# Tuning an antibody against a clostridial 3-dehydroquinate synthase

The starting design is an antibody Fv that sits against helices of 3-dehydroquinate synthase from an unclassified Clostridium. The target sequence may be just one domain of the enzyme. All structures and binding effects here are inferred by computation, not observed.

Target: MKISFIKYEKDYQIPKLLGMNIEEIKEPEEIDNKIEELKKQKYTTIVIPNELASFSQDIISKYKYDPTLNIIIIPSKDN

Starting design: VH: EVKLEESGGGLVQPGGSMKLSCAASGFIFKFFQMDWVRQSPEKGLEWVAEINPKLKNYAIHYAESVKGRFTVSRDDSKSSVYLQMNSLRAEDTGIYYCSGYPKPYWGQGTLVTVSA VL: QVVLTQSPGIMSASPGEKVTITCSASSSVDRIYWFQQKPGTSPKLWIYSTSELASGVPARFRGSGSGTSYSLTISRMEAEDAATYYCQQRSSGSVTFGGGTKLEIK

Computed backbone of the complex, before any changes:
Amino acid sequence: MKISFIKYEKDYQIPKLLGMNIEEIKEPEEIDNKIEELKKQKYTTIVIPNELASFSQDIISKYKYDPTLNIIIIPSKDN
Amino acid sequence: EVKLEESGGGLVQPGGSMKLSCAASGFIFKFFQMDWVRQSPEKGLEWVAEINPKLKNYAIHYAESVKGRFTVSRDDSKSSVYLQMNSLRAEDTGIYYCSGYPKPYWGQGTLVTVSA
Amino acid sequence: QVVLTQSPGIMSASPGEKVTITCSASSSVDRIYWFQQKPGTSPKLWIYSTSELASGVPARFRGSGSGTSYSLTISRMEAEDAATYYCQQRSSGSVTFGGGTKLEIK
Repeated sequence: MKISFIKYEKDYQIPKLLGMNIEEIKEPEEIDNKIEELKKQKYTTIVIPNELASFSQDIISKYKYDPTLNIIIIPSKDN
Repeated sequence: EVKLEESGGGLVQPGGSMKLSCAASGFIFKFFQMDWVRQSPEKGLEWVAEINPKLKNYAIHYAESVKGRFTVSRDDSKSSVYLQMNSLRAEDTGIYYCSGYPKPYWGQGTLVTVSA
Repeated sequence: QVVLTQSPGIMSASPGEKVTITCSASSSVDRIYWFQQKPGTSPKLWIYSTSELASGVPARFRGSGSGTSYSLTISRMEAEDAATYYCQQRSSGSVTFGGGTKLEIK
């Protein structure tokens, strides 16, 4: 199992505490290509904040039934 | 399936008013910046207005050519964005699209014709 | 406001030819976006962040440039590439498009 977190601008404490690989994108429009890049690098789990995931709903839907990739969406903001 | 659907266009006299609507589905609308962009043979694609999501304090900006005459608004509970157009001029004639950012989904456009 | 000037306004290319479309900015910009539009359809994002291909765009497309000078290149023209291409710049509260380049197949 190979897990990566994707972030934009904000620091996320849970990924840091768990020692996850953290991929930062410079602009939100890069999210589609970052997901595909991580899949090519054999990551099996990608964790994405829901704000950022909203910009890639079509790519995320593409992998919904793909047994080789699990995309986990987490809250962007706790409150 | 992602969908943006513009409506409200039609024929209007100079000096008149018209309100355009754009309904969104298939994505989480509240996180998107939404733009209005118009297209005419004379000017091609021309950005009209933007309205930012709640996370960016709903910040609004207009093209200089429409400032003071057009008002953009959004209703996140209805996944919709609106464009109120007042004091319309012939130069406002065109196809009006709504589009999202950072993932630019586009609607089919609605035609606005300003003619006497 | 930043003015984007595209060149040429219209051009033709035979299958297999290299195509270059330019976009000049009146002042320095950070990046350029390119949209493809075919008759009767809405524009589609083609290239973002100057050089990154949007999902599904063929690898024969390339975006490049910096400052005030940007280009879209097709390494080998195909019939399906015939379309109008628009460049765009985005800054807070100021979005502008180039005038478009109509690319035809010979």

H: and L: mark the antibody's heavy and light chains, and unprefixed residues belong to the target. Numbering is sequential along each chain.

CDR-H1 rests on the helical surface around Ser54 and Phe55. CDR-H3 reaches from Phe55 to Pro28, Glu29 and Asp32, while the light chain meets Glu27, Glu29, Glu30 and Asn33. Each step alters the parent, meaning the best design so far, and is compared with it.

## Step 1: H:Lys54→Asn

H:Lys54, in CDR-H2, makes no steady contact with the target. What happens when it becomes a shorter, neutral residue?

Result: The variant is predicted to bind worse and has no reliable pose. Contacts do not explain this, though the lysine may offer long-range attraction to an acidic surface.

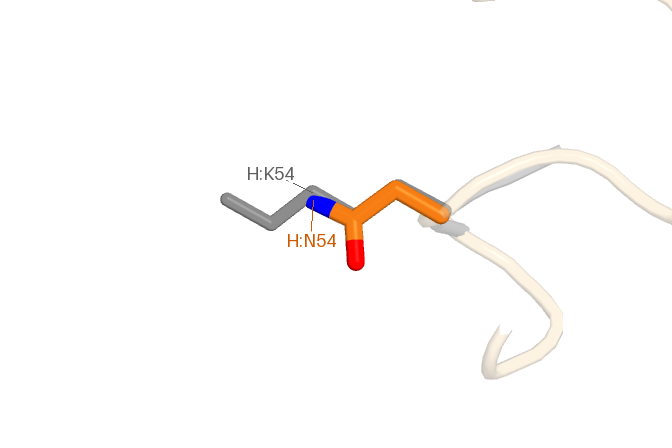
H:Lys54→Asn, with no target residue near enough to draw; close-ups show the old side chain gray, the new one orange and target residues blue. Here and below, any dashes link polar atoms that lie close in one sampled model; a bond that most other predictions lack is treated as absent in the text.

## Step 2: H:Phe31→Leu

H:Phe31, in CDR-H1, lies against Asn50, Glu51, Ser54 and Phe55. How does leucine compare?

Result: Leucine is expected to give a weaker binder, and the model cannot place it with confidence. It is still hydrophobic but probably covers this patch less well than a flat ring.

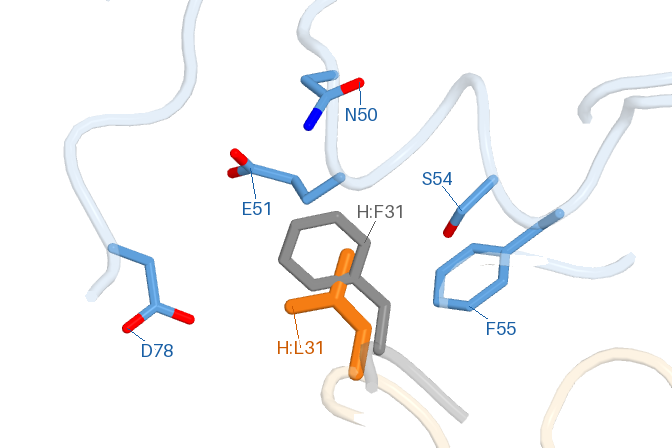
H:Phe31→Leu beside Asn50, Glu51, Ser54 and Phe55.

## Step 3: L:Tyr48→Phe

The framework residue L:Tyr48 touches Glu29, Glu30 and Asn33, and hydrogen-bonds to Asn33. What does removing its hydroxyl do?

Result: This design is predicted to bind better and becomes the parent. The ring stays on Glu29, the Asn33 bond disappears, and H:Phe31 gains contact with Asn79. That bond may not have repaid the cost of taking its polar groups out of water.

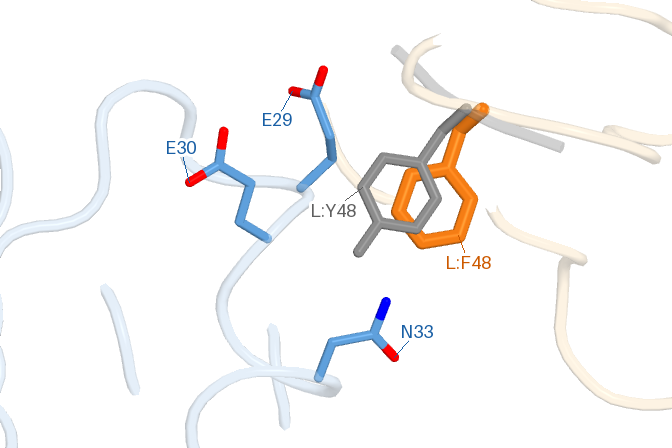
L:Tyr48→Phe with Glu29, Glu30 and Asn33.

## Step 4: H:Phe32→Trp

H:Phe32, in CDR-H1, rests on Ser54 and Phe55. What is the effect of a larger ring?

Result: A weaker binder is expected, with an uncertain pose. Tryptophan may be too bulky for the space against this helix.

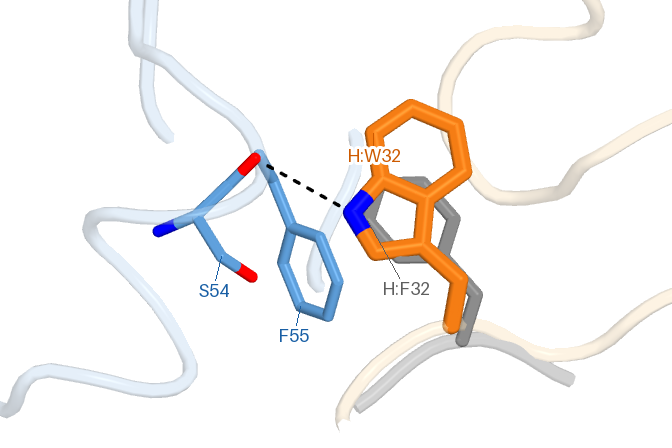
H:Phe32→Trp next to Ser54 and Phe55.

## Step 5: L:Tyr33→Phe

L:Tyr33, in CDR-L1, lies against Glu29 and hydrogen-bonds to it. How does the design respond to losing this hydroxyl?

Result: It is predicted to bind far worse, and no dependable pose emerges. Phenylalanine probably leaves the Glu29 carboxylate short of a partner. The same swap can thus have opposite effects at two positions.

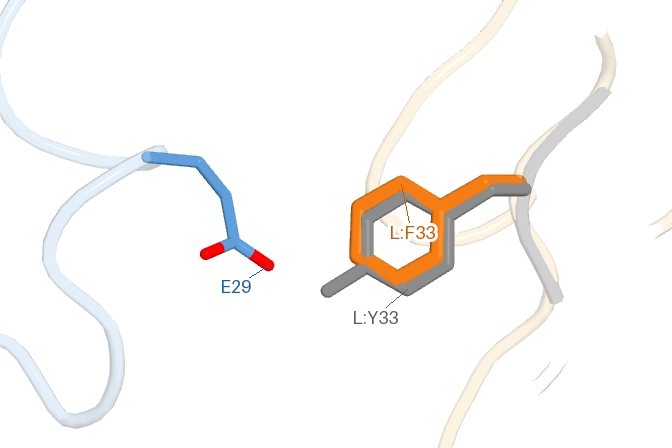
L:Tyr33→Phe with Glu29.

## Step 6: H:Phe31→Thr

In the parent, H:Phe31 touches Asn50, Glu51, Ser54, Phe55 and Asn79. How does small, polar threonine fare among them?

Result: The variant is expected to be a much weaker binder, with no trustworthy placement. Threonine likely leaves much of the ring's space empty.

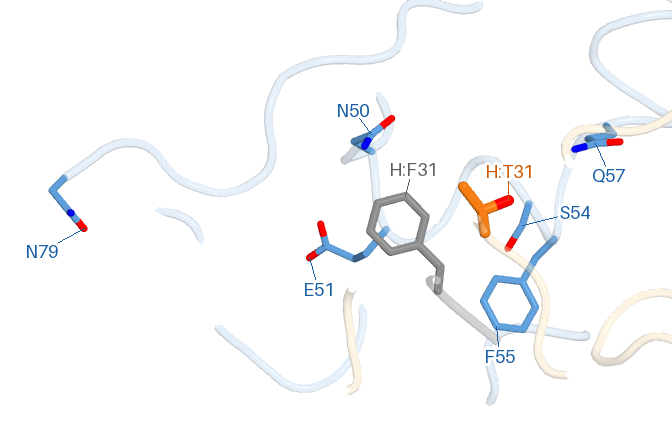
H:Phe31→Thr among Asn50, Glu51, Ser54, Phe55 and Asn79.

## Step 7: H:Lys103→Ile

H:Lys103, in CDR-H3, forms a salt bridge with Asp32. What follows from trading its charge for a hydrophobic side chain?

Result: The design is predicted to bind much worse, and its pose is unresolved. Isoleucine cannot pair with Asp32, which probably accounts for the loss.

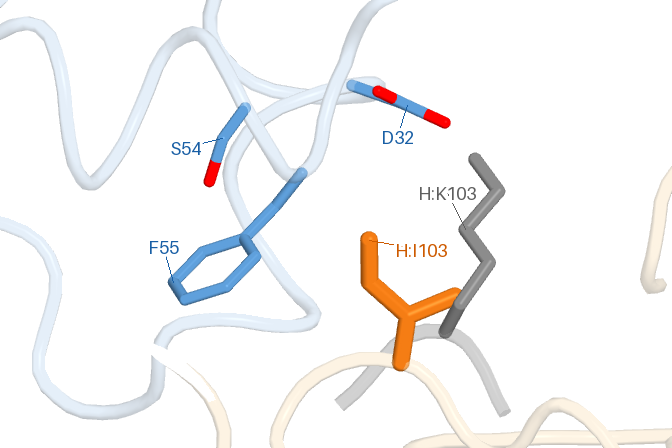
H:Lys103→Ile near Asp32, Ser54 and Phe55.

## Step 8: H:Phe27→Tyr

H:Phe27, in CDR-H1, only grazes Gln57. What does an added hydroxyl do?

Result: The variant is predicted to bind about as well as the parent, which is kept. Tyrosine makes no lasting target contact, and H:Phe31 loses Asn79. This position seems peripheral to the interface.

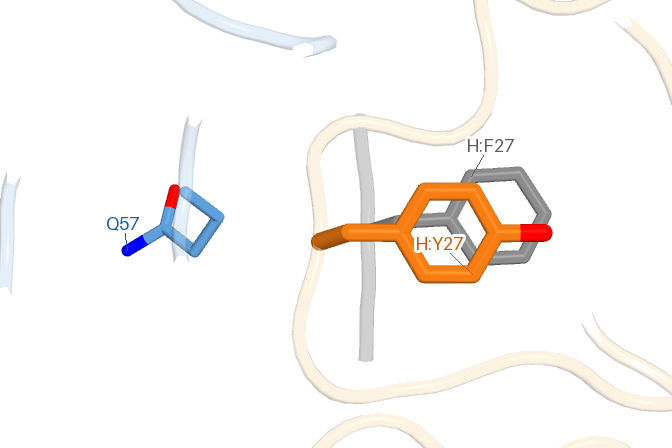
H:Phe27→Tyr with Gln57.

## Step 9: H:Tyr101→His

H:Tyr101, in CDR-H3, sits against Pro28 and Glu29 and hydrogen-bonds to Glu29. How does histidine compare?

Result: Predicted binding is essentially unchanged, and the parent stays. Histidine gives up those contacts and just brushes Phe55, while H:Phe31 loses Asn79. The hydrogen bond appears dispensable, at least with another aromatic ring in place.

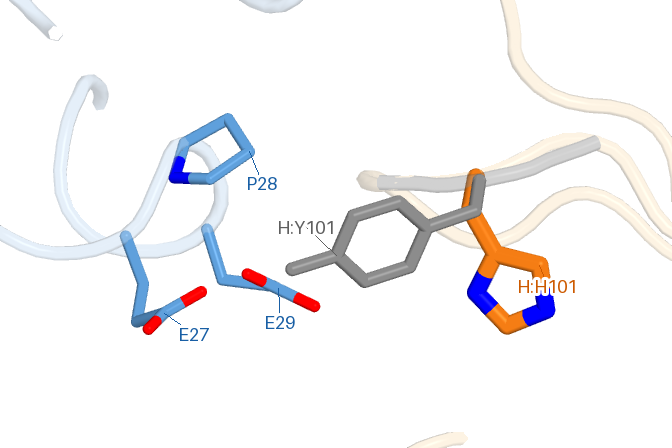
H:Tyr101→His near Glu27, Pro28 and Glu29.

## Step 10: H:Lys30→Asn

H:Lys30, in CDR-H1, makes only glancing contact with Asn79. What happens with asparagine here?

Result: A far weaker binder is expected, and its pose is unreliable. So light a contact does not explain the drop; lost positive charge or an altered loop shape might.

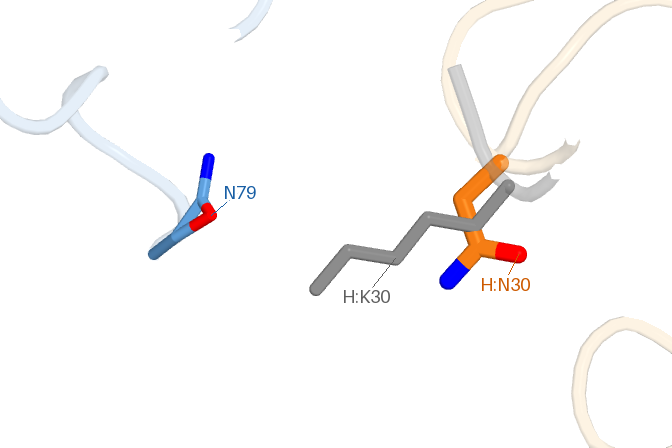
H:Lys30→Asn with Asn79.

## Step 11: L:Val95→Ile

L:Val95, in CDR-L3, has no steady target contact. What does one more carbon do?

Result: The variant is expected to be a stronger binder and is the new parent. Isoleucine also stays clear of the target, but H:Leu55 now touches Asn79. Any benefit is presumably indirect, perhaps through packing within the antibody.

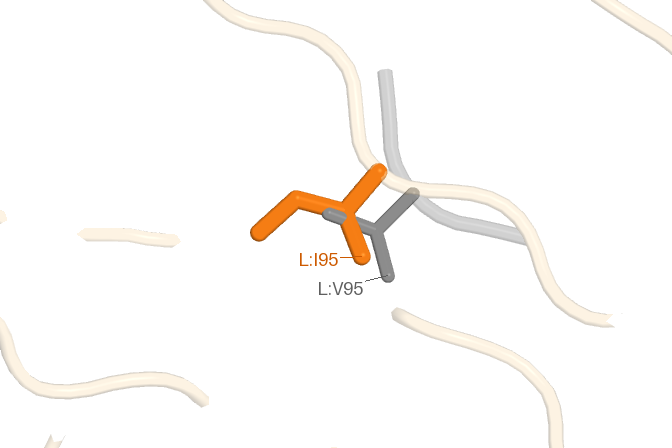
L:Val95→Ile, with no target residue near enough to draw.

## Step 12: L:Phe48→Leu

L:Phe48 now lies against Glu29 and Glu30. How does a nonaromatic hydrophobic residue fare?

Result: Leucine is predicted to bind far worse, with no convincing pose. Since tyrosine and phenylalanine both support a docked complex, ring shape probably matters more here than hydrophobicity alone.

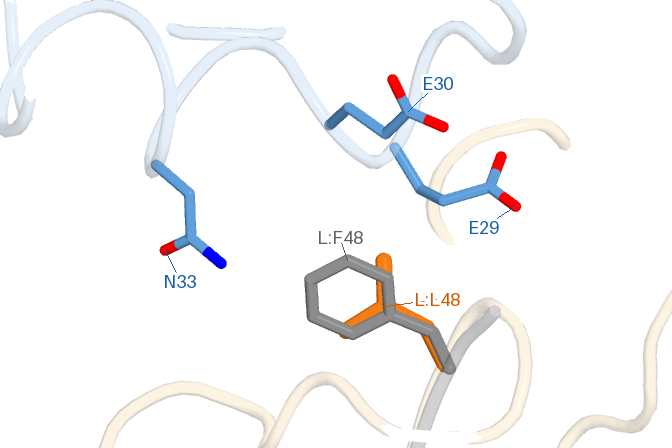
L:Phe48→Leu with Glu29, Glu30 and Asn33.

## Step 13: H:Phe31→Ile

H:Phe31 covers Asn50, Glu51, Ser54 and Phe55 in this parent. What does isoleucine do in its place?

Result: The design is expected to be a much weaker binder and cannot be placed reliably. Leucine, threonine and isoleucine all lack the broad aromatic face. The latter two also branch near the backbone, which may add to their cost.

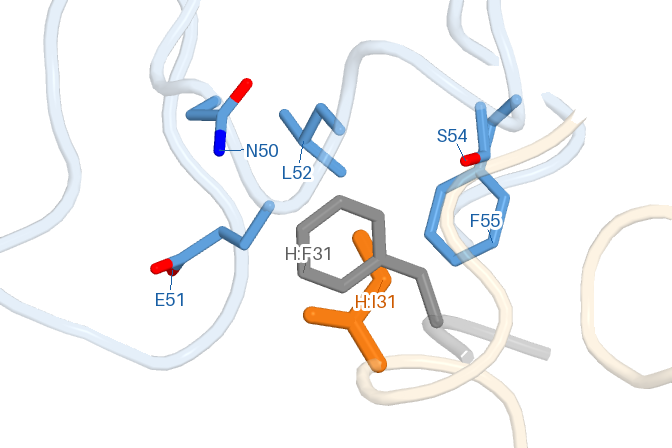
H:Phe31→Ile beside Asn50, Glu51, Ser54 and Phe55.

## Step 14: H:Tyr101→Leu

H:Tyr101 still touches Pro28 and hydrogen-bonds to Glu29. How does leucine compare?

Result: This variant is predicted to bind much worse, and its pose is in doubt. Histidine lost the same hydrogen bond without harm, so the likelier cause is the absence of a flat, partly polar ring.

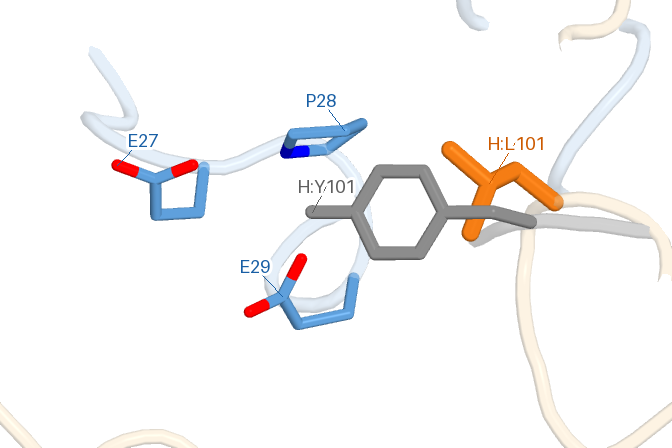
H:Tyr101→Leu near Glu27, Pro28 and Glu29.

## Step 15: H:Tyr101→Ala

Alanine trims the side chain that meets Pro28 and Glu29 down to a methyl group. What is the effect?

Result: A far weaker binder is expected, again without a dependable pose. If leucine had merely crowded the site, alanine might have relieved it. Together they suggest that the ring itself contributes.

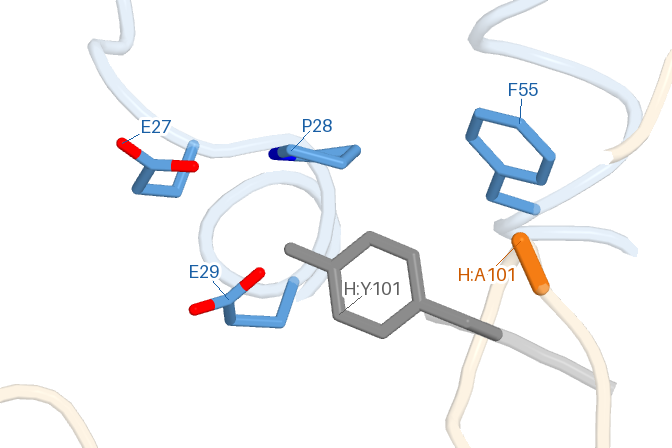
H:Tyr101→Ala near Glu27, Pro28, Glu29 and Phe55.

## Step 16: H:Leu55→Arg

H:Leu55, in CDR-H2, rests against Glu51 and Asn79. What happens with a long, positively charged side chain?

Result: The design is predicted to bind better and takes over as parent. Arginine keeps touching Glu51 and forms salt bridges with it and with the loop residues Glu9 and Asp11. It likely exploits an acidic cluster that leucine could not pair with.

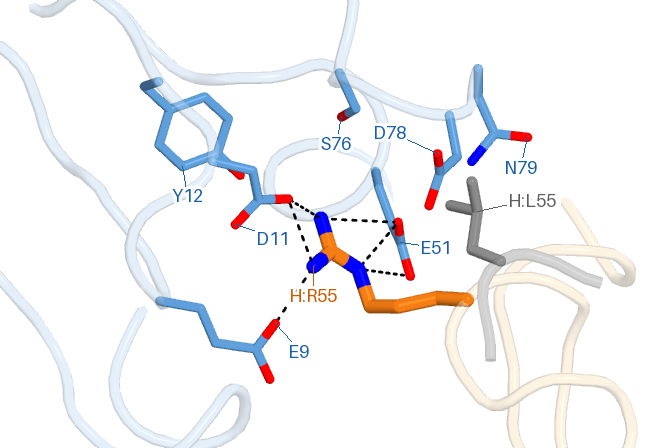
H:Leu55→Arg with Glu9, Asp11, Glu51 and Asn79.

## Step 17: H:Gly26→Arg

H:Gly26, in CDR-H1, hydrogen-bonds to Gln57 through its backbone. What does an arginine side chain do here?

Result: The variant is expected to be a much weaker binder. The Gln57 bond survives, but arginine adds no contact, and H:Lys103 loses a hydrogen bond to the Phe55 backbone. The loop may need glycine's flexibility, though the contacts leave the cause unclear.

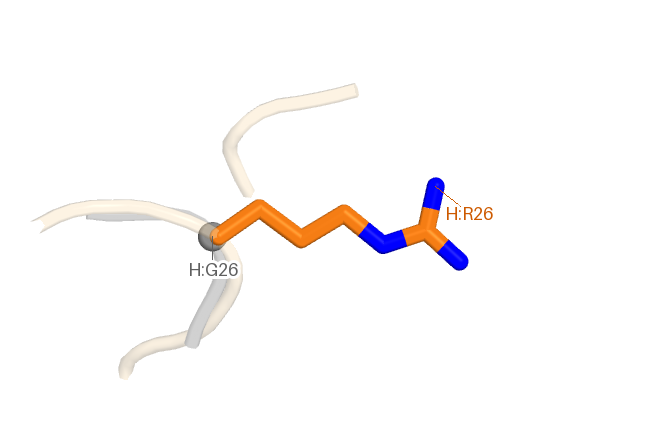
H:Gly26→Arg, with no target residue near enough to draw.

## Step 18: H:Arg55→Lys

H:Arg55 pairs with Glu9, Asp11 and Glu51. How does lysine, with the same charge, compare?

Result: Lysine is predicted to bind worse, so arginine stays. The salt bridges to Glu9 and Glu51 remain, but the one to Asp11 is lost. Arginine's broad guanidinium group probably spans the cluster better than a single amine can.

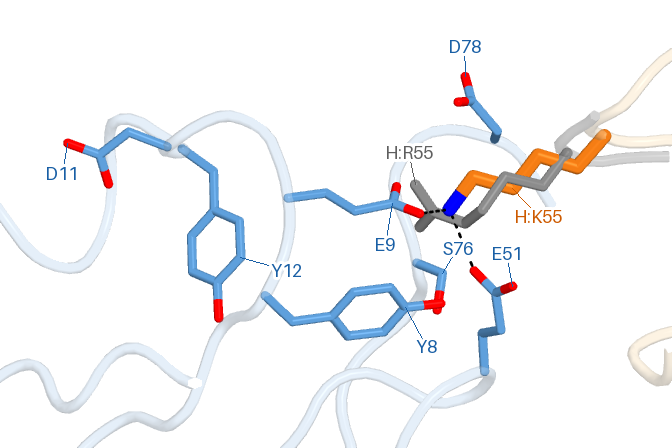
H:Arg55→Lys with Glu9, Asp11 and Glu51.

## The resulting design

The best design overall comes from step 16 and carries L:Tyr48→Phe, L:Val95→Ile and H:Leu55→Arg. It is predicted to bind far better than the start, with a confidently modelled interface.

Final design: VH: EVKLEESGGGLVQPGGSMKLSCAASGFIFKFFQMDWVRQSPEKGLEWVAEINPKRKNYAIHYAESVKGRFTVSRDDSKSSVYLQMNSLRAEDTGIYYCSGYPKPYWGQGTLVTVSA VL: QVVLTQSPGIMSASPGEKVTITCSASSSVDRIYWFQQKPGTSPKLWIFSTSELASGVPARFRGSGSGTSYSLTISRMEAEDAATYYCQQRSSGSITFGGGTKLEIK

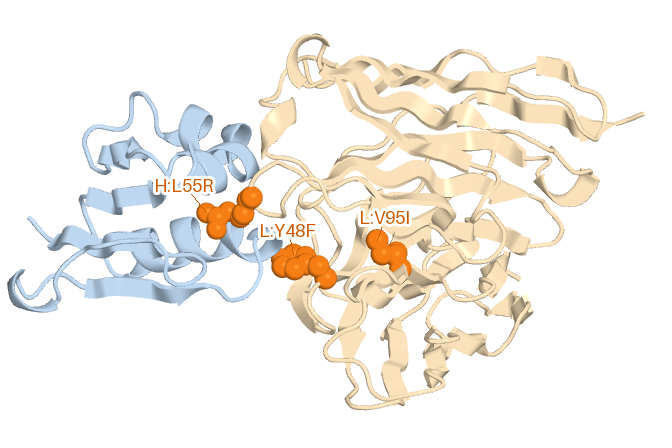
The final complex, with the target pale blue, the antibody pale orange and the changed side chains as orange spheres.

## What this target wants from a binder

The predictions favor aromatic rings against the helices. H:Phe31 and H:Phe32 cover the Ser54 and Phe55 patch, while L:Phe48 and H:Tyr101 meet Glu29. Histidine is tolerated at H:101. L:Tyr33 appears to need its hydroxyl, whereas L:48 is predicted to do better without one.

They also favor positive charges that reach acidic partners: arginine at H:55 for Glu9, Asp11 and Glu51, and H:Lys103 for Asp32 and Asp58. L:Arg31 pairs with Glu27 and H:Pro102 lies against Pro28, Glu29 and Phe55, but neither was varied. Away from the target, isoleucine is preferred to valine at L:95.

The predictions argue against nonaromatic residues at H:31, H:101 and L:48, tryptophan at H:32, and arginine in place of H:Gly26. They also disfavor giving up the lysines at H:30, H:54 and H:103, even though the first two make little or no direct contact.